# Mutating a minibinder against a DUF3368 protein

The target is the DUF3368 domain-containing protein from Staphylothermus marinus.

Target sequence: MCSGNITILVYGDMLLFETINDLLSKLGFKTQYVISSKEYLVKIIKEDYSEKNTIDYAIILNSESIEEIYSYMEKAGLVITNNCIEDNNIVCIKDNDKTYVASILFSLLGIPIDELMKIVDREHRRIVLKAYTYLMYRVINNEVKRLV

Starting binder: QDDDEEEEDKEAYKEFRAVAKAVLKKFKERRKKRKSKKKGKSKIDERLTKRFKRFLSAFEEFAKNNGGHGFSESTEELMEELREAYENL

Predicted starting complex, target first:
């Protein structure tokens, strides 16, 4: 994606949603929020005008149903989940720590690790490093998919 | 306290070392393929180089800012191999 607003869905986890929003604000991003029953949306505003209405990233960590994950796989460009399905549109994680999950998202957004490390508490810097290292490992091992 | 931090550093550096070795291998394979087929650098090779250069710089800054613990000698050697590899990619 060269331009346009970025839409992030956090499913069913208000604390994670708040963590992501707090970090985005500290990073200097302009954002808008839409909160509904279990869908918490944050839109990163990069352009004053955008016709883009798709979900770029969906974070689903408390799903009890594989069907919900499949549903979001059709709606979102990429799904971050701890219910691991082998699919190139799934980022499978095993750590539900809010800083870890946020770091996975920020790595996918292309935020340099050093910028994130400046704004997190010192005790969380190892978690940031762990998340960025894991995702880089996934990217380097999947040559075709990392083009996007 | 210091032992606990050293143990956590070992785990972080272990994962870094695994990634670094995989990246080094990938760079060498891509260079061999490129030279075997007489092709120039691709845009994907440029992206891989740029992403890893930023990660390596951030990893070095992390080590510097977290109490002066340096990398082990073997980790420093691996980092030097990586720098050489991506500069020759």
């Amino acid at each position: 994606m060269c331009s346009g607003n970025i839409t992030i869905l956090v499913y069913g986890d208000m604390l994670l949603f708040e963590t992501i929003n707090d970090l985005l604000s500290k990073l200097g991003f302009k954002t808008q929020y839409v909160i509904s029953s279990k869908e918490y949306l944050v839109k990163i505003i990069k352009e004053d005008y955008s016709e883009k209405n798709t979900i770029d990233y969906a974070i689903i960590l408390n799903s009890e149903s594989i069907e919900e994950i499949y549903s979001y796989m059709e709606k979102a460009g990429l799904v971050i989940t701890n219910n691991c399905i082998e699919d190139n549109n799934i980022v499978c994680i095993k750590d539900n720590d809010k800083t870890y999950v946020a770091s996975i998202l920020f790595s996918l957004l292309g935020i340099p690790i050093d910028e994130l490390m400046k704004i997190v508490d010192r005790e969380h810097r190892r978690i940031v490093l762990k998340a960025y290292t894991y995702l880089m490992y996934r990217v380097i091992n999947n040559e075709v998919k990392r083009l996007v | 306290q210091d032992d606990d931090e050293e143990e956590e550093d070992k785990e972080a550096y272990k994962e870094f070392r695994a990634v670094a070795k995989a990246v080094l291998k990938k760079f060498k394979e891509r260079r061999k393929k490129r030279k075997s087929k007489k092709k120039g650098k691709s845009k994907i090779d440029e992206r891989l180089t740029k992403r890893f250069k930023r990660f390596l710089s951030a990893f070095e800054e992390f080590a510097k800012n977290n109490g002066g613990h340096g990398f082990s000698e073997s980790t420093e050697e691996l980092m030097e191999e990586l720098r050489e590899a991506y500069e020759n990619l």

All structures and binding outcomes here are predictions, with no experimental measurements behind them.

## Round 1: R30K/F55Q

R30K/F55Q in the binder is predicted to weaken binding. R30, on helix 1, has no lasting contact with the target, while F55, on helix 2, nestles against the target's L129, Y132, T133 and M136. The variant cannot be placed reliably on the target. A polar glutamine seems a poor fit for that largely hydrophobic patch, though the mutations are not tested separately.

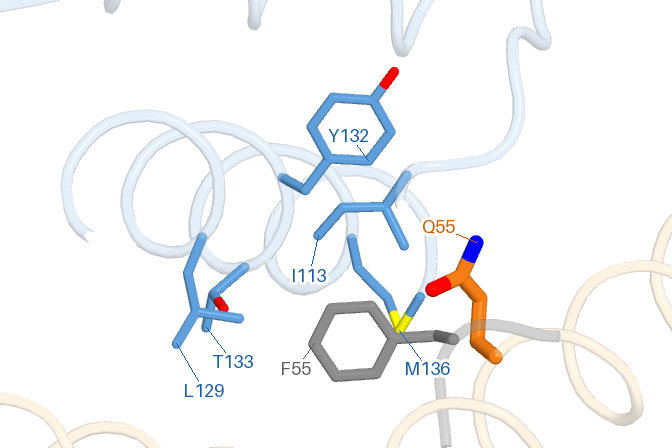
F55Q overlaid on the earlier pose near L129, Y132, T133 and M136, with the old side chain gray, the new one orange and target residues blue. Here and below, any dashes link polar atoms that lie close in one sampled model; some don't hold up in repeat predictions, and the text doesn't count them.

## Round 2: F16V/R47L

With F16V/R47L, predicted binding worsens. F16 on helix 1 only grazes the target's T133, and R47 on helix 2 only grazes its L147. The variant's pose is uncertain, and such light contacts do little to explain the loss.

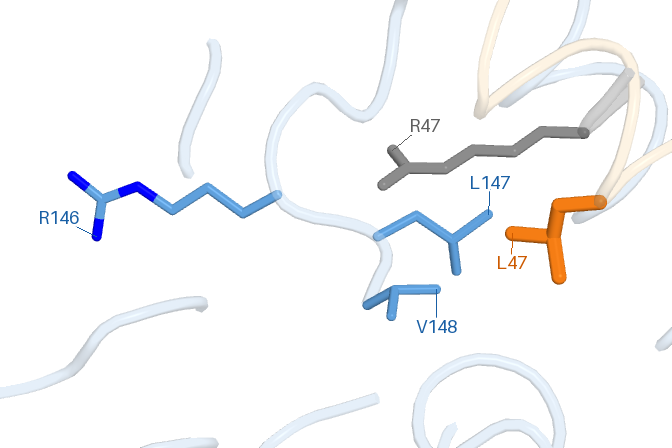
R47L beside target residues R146, L147 and V148.

## Round 3: R54Y/F62E

For R54Y/F62E, both on helix 2, computed affinity stays about level with the incumbent, still the starting design. Y54 lies against the target's P112, as the arginine did. E62 keeps the phenylalanine's contacts with target R125 and L129 but loses R126, while binder L48 picks up target V139. An acid near arginines may make up for the lost ring. Neither mutation is kept.

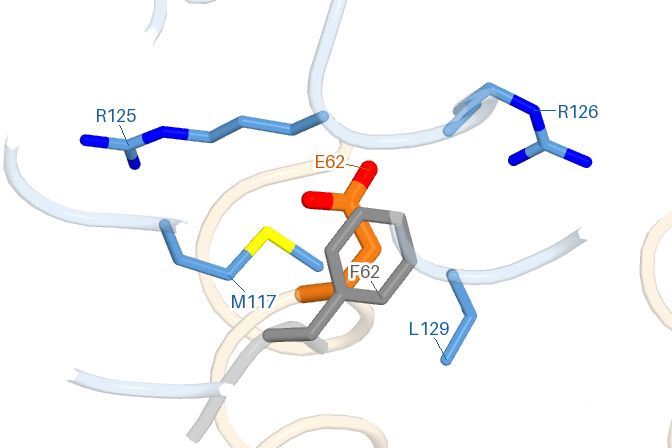
F62E with target residues M117, R125, R126 and L129.

## Round 4: E5W

Versus the incumbent, E5W is expected to be the weaker binder. E5, early in helix 1, brushes the target's R126, and tryptophan leaves the binder without a dependable pose. Negative charge near that arginine may matter even with little direct contact.

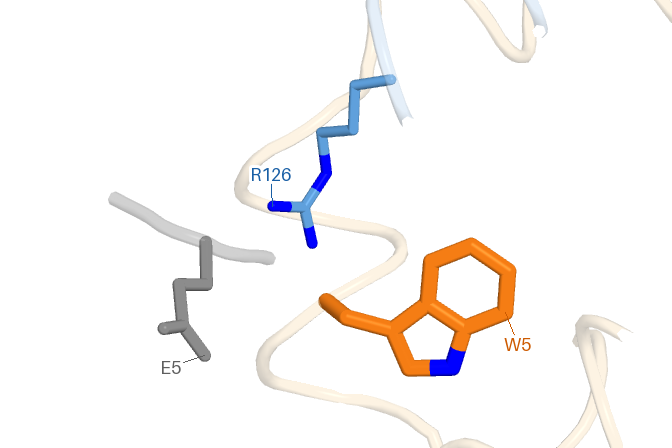
E5W overlaid on the earlier pose near the target's R126.

## Round 5: R54K

R54K weakens modelled binding. R54 rests against the target's P112, but no trustworthy pose emerges with lysine, despite the conserved charge. Perhaps the proline suits a flat partner, which arginine and tyrosine both offer and lysine does not.

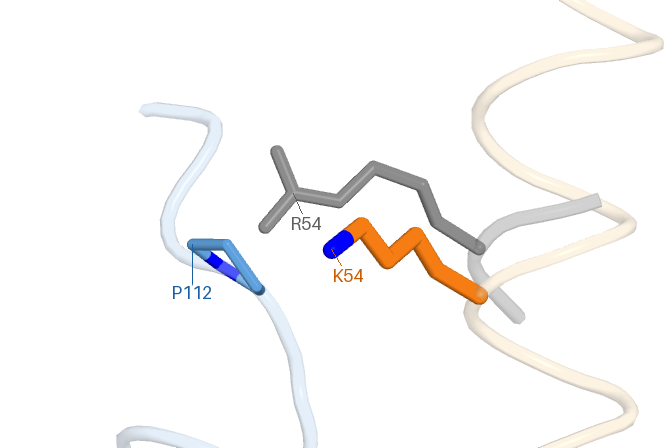
R54K next to the target's P112.

## Round 6: R51W

With R51W, predicted binding improves. R51, on helix 2, only skims the target's S107 and M136, whereas tryptophan settles against M136 and V139. Its broad ring probably covers these hydrophobic side chains better than a flexible, charged arginine can. The R51W variant becomes the incumbent.

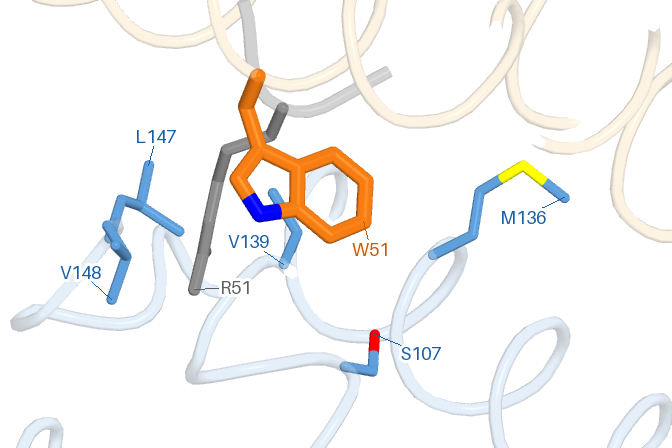
R51W near target residues S107, M136 and V139, with the old binder overlaid on the new pose.

## Round 7: V19H/V23A

For V19H/V23A, computed affinity falls sharply. Both valines face the target from helix 1, with V19 meeting T133, M136 and Y137, and V23 meeting M136 and I140. The variant has no convincing placement. Histidine adds polarity and alanine removes bulk, so either could spoil the hydrophobic fit.

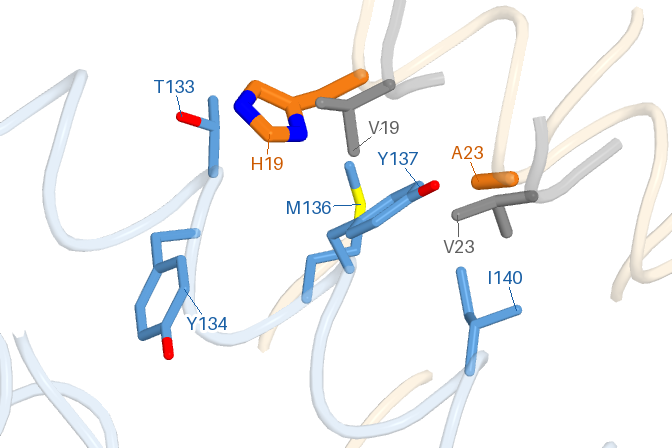
V19H/V23A facing target residues T133, M136, Y137 and I140.

## Round 8: V19H/R54L

V19H/R54L is expected to be a much weaker binder than the incumbent, and its pose is unresolved. Histidine again replaces the valine against target T133, M136 and Y137. R54 has no persistent target contact in this incumbent, which makes V19H the more obvious suspect, but R54L may contribute too.

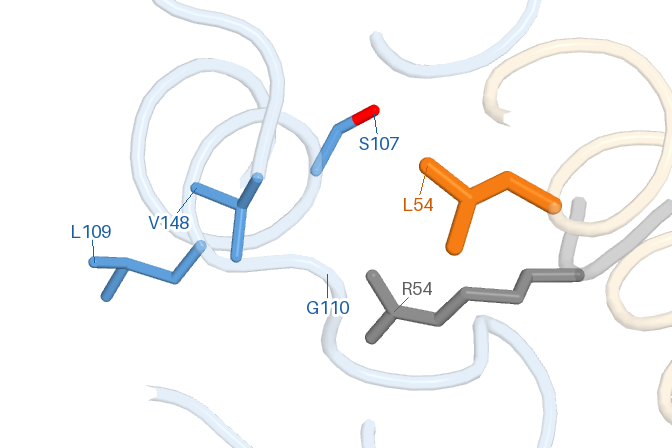
R54L overlaid on the earlier pose near target residues S107, L109, G110 and V148.

## Round 9: E61L

E61L greatly weakens predicted binding. E61, on helix 2, makes no regular contact with the target, yet the leucine variant cannot be positioned with confidence. The contacts do not explain this result.

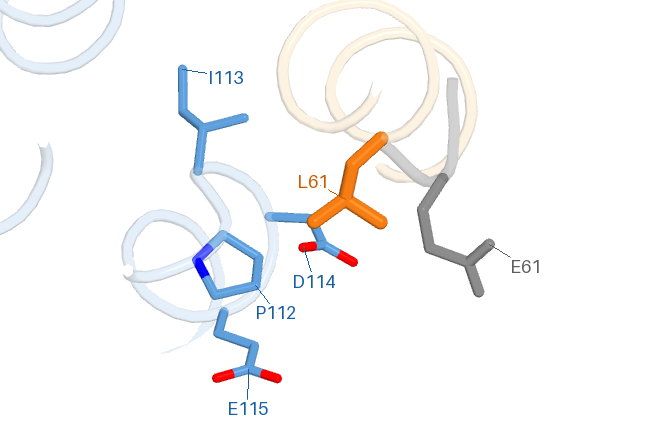
E61L overlaid on the earlier pose near target residues P112, I113, D114 and E115.

## Round 10: F16L/F62W

With F16L/F62W, modelled binding worsens considerably. In the incumbent, F16 has no consistent target contact and F62 leans on the target's R125. The variant's binding position is unclear. Tryptophan may be too bulky here, or leucine may alter how the binder's helices sit together.

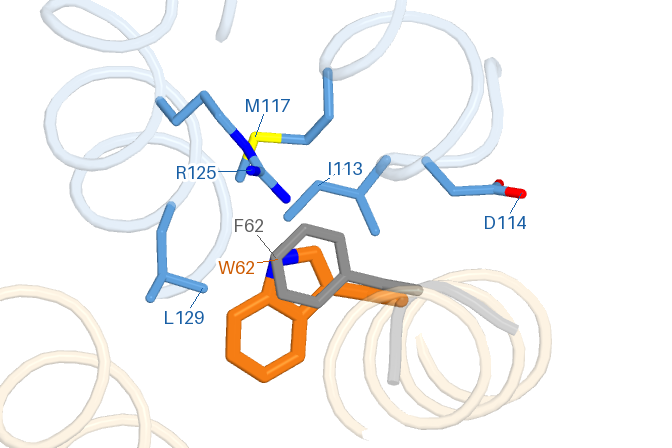
F62W among target residues I113, M117, R125 and L129.

## Round 11: A20M

For A20M, computed affinity falls steeply, and no reliable pose remains. A20, on helix 1, does not steadily touch the target, so lost contacts are no explanation. It does adjoin the binder's V19, and a long methionine might crowd its surroundings.

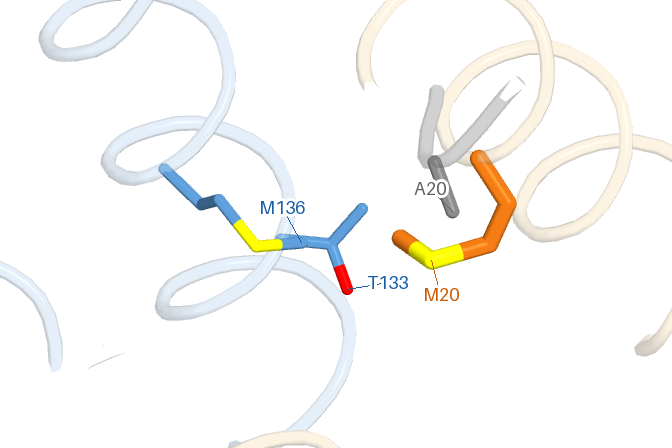
A20M with the target's T133 and M136.

## Round 12: E15N/W51V

Against the incumbent, E15N/W51V is predicted to be far weaker, with no well-defined pose. E15, on helix 1, lightly touches target K130 and T133, while W51 covers M136 and V139. Valine is hydrophobic but probably too short to replace the ring. Removing the charge near K130 could also play a part.

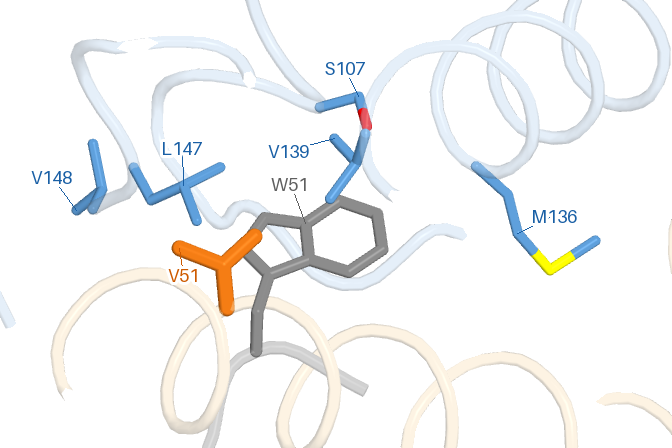
W51V overlaid on the earlier pose near target residues S107, M136 and V139.

## Round 13: E8R/N66D

E8R/N66D greatly strengthens predicted binding. On helix 2, N66 only brushes the target's R125, but D66 sits against R122 and forms salt bridges with both R122 and R125. On helix 1, E8R gives up a salt bridge to target R126 and makes no lasting contact in its place. Binder L48 also gains target V139.

An acid pairing with neighboring arginines is the likeliest source of the gain, although neither mutation is tested alone. Both join R51W in the new incumbent.

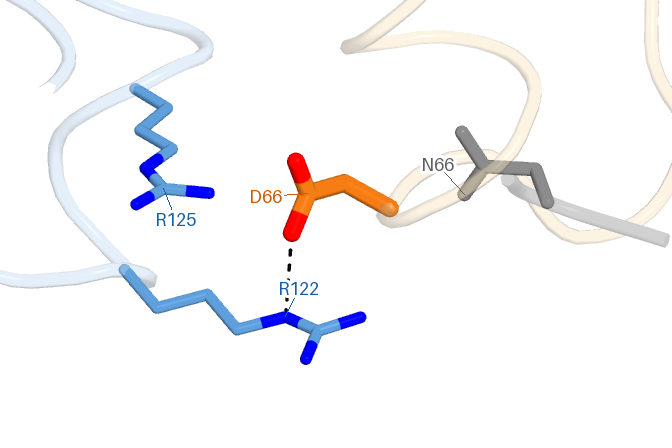
N66D with the target's R122 and R125, with the old binder overlaid on the new pose.

## Round 14: F62W/D66F

With F62W/D66F, computed binding worsens markedly. W62 retains target R125 and L129 but loses R126, and F66 loses hold of the target, salt bridges included. Elsewhere, binder E15 leaves T133 and binder L48 leaves I140. The binder's E5 gains a salt bridge to R126, but its R8 also presses against that arginine, bringing like charges together. The missing aspartate probably matters, though W62 may share the cost.

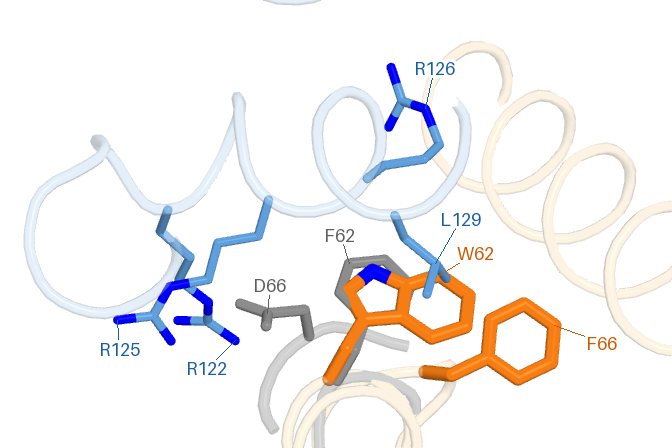
F62W/D66F beside target residues R122, R125, R126 and L129.

## Round 15: V19H

For V19H, now on its own, predicted affinity falls. Histidine touches the same target residues as valine does in this incumbent, T133 and M136, so the contacts alone do not explain the drop. A compact nonpolar side chain presumably suits this spot better than a polar ring, consistent with both earlier V19H variants.

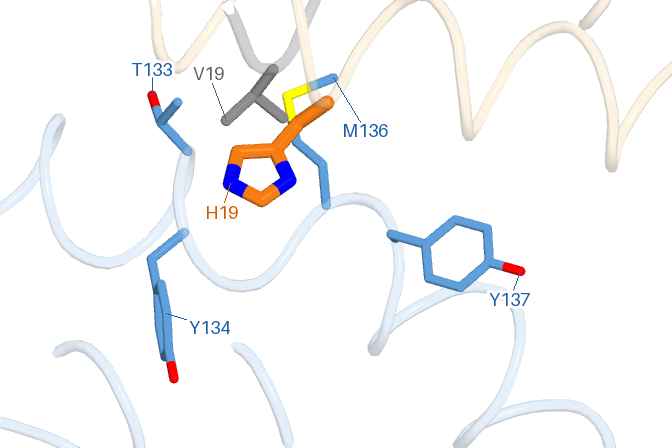
V19H facing target residues T133, Y134, M136 and Y137.

## Round 16: D66F/G70N

D66F/G70N is expected to bind much more weakly than the incumbent. F66 again loses the salt bridges to target R122 and R125, and loop position 70 stays clear of the target as either glycine or asparagine. The binder shifts, its V23, L48 and R54 letting go of target M136, V139 and P112 respectively. Binder E5 and R8 both meet R126, as in round 14. The repeated loss with D66F suggests that the aspartate anchors this end of the interface.

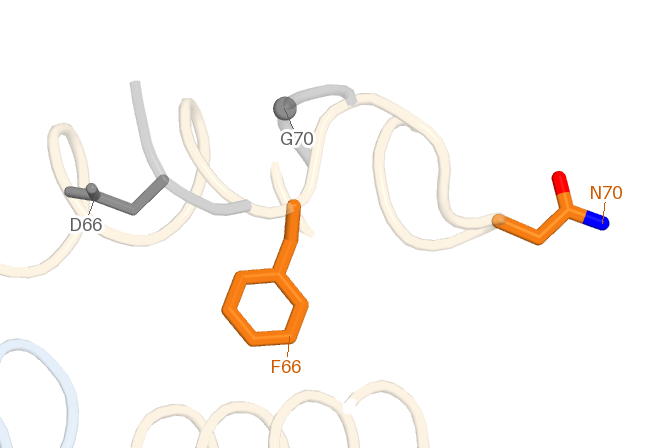
D66F/G70N with the old binder overlaid on the new pose and no target residue close enough to draw.

## What this target wants from a binder

The best design overall is the round 13 variant, E8R/R51W/N66D. It is predicted to bind far better than the start, and its interface is modelled with confidence.

Final binder: QDDDEEERDKEAYKEFRAVAKAVLKKFKERRKKRKSKKKGKSKIDERLTKWFKRFLSAFEEFAKNDGGHGFSESTEELMEELREAYENL

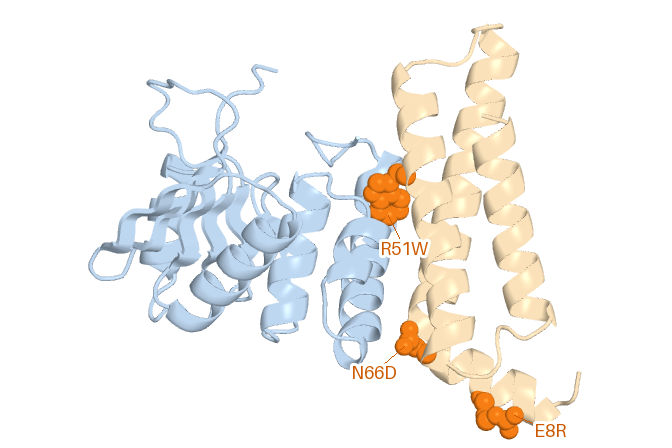
The final complex, with the target pale blue, the binder pale orange and the mutated side chains E8R, R51W and N66D as orange spheres.

The predictions favor a hydrophobic face, spread over two binder helices, against the target's stretch from L129 to I140. On helix 1, compact V19 and V23 meet M136 and its neighbors. On helix 2, L48 and F52 reach V139 and I140, while F55 spans I113, L129, Y132, T133 and M136. Position 51 does best with a large aromatic, tryptophan, against Y132, M136 and V139.

Beside that patch, the predictions favor complementary charge. Binder D66 pairs with target R122 and R125, and binder R54 rests on P112 while forming salt bridges with D114 and E115. Binder F62 lies along R125, R126 and L129, although glutamate is tolerated there alongside R54Y. R8 is carried along without evidence that it helps.

The predictions argue against H19, K54, W5, M20 and L61, each unfavorable alone, so even positions with little target contact need care. On the weaker evidence of paired mutations, they also disfavor a polar residue at 55, smaller ones at 16, 23 and 51, tryptophan at 62, and replacing the acid at 66 with phenylalanine.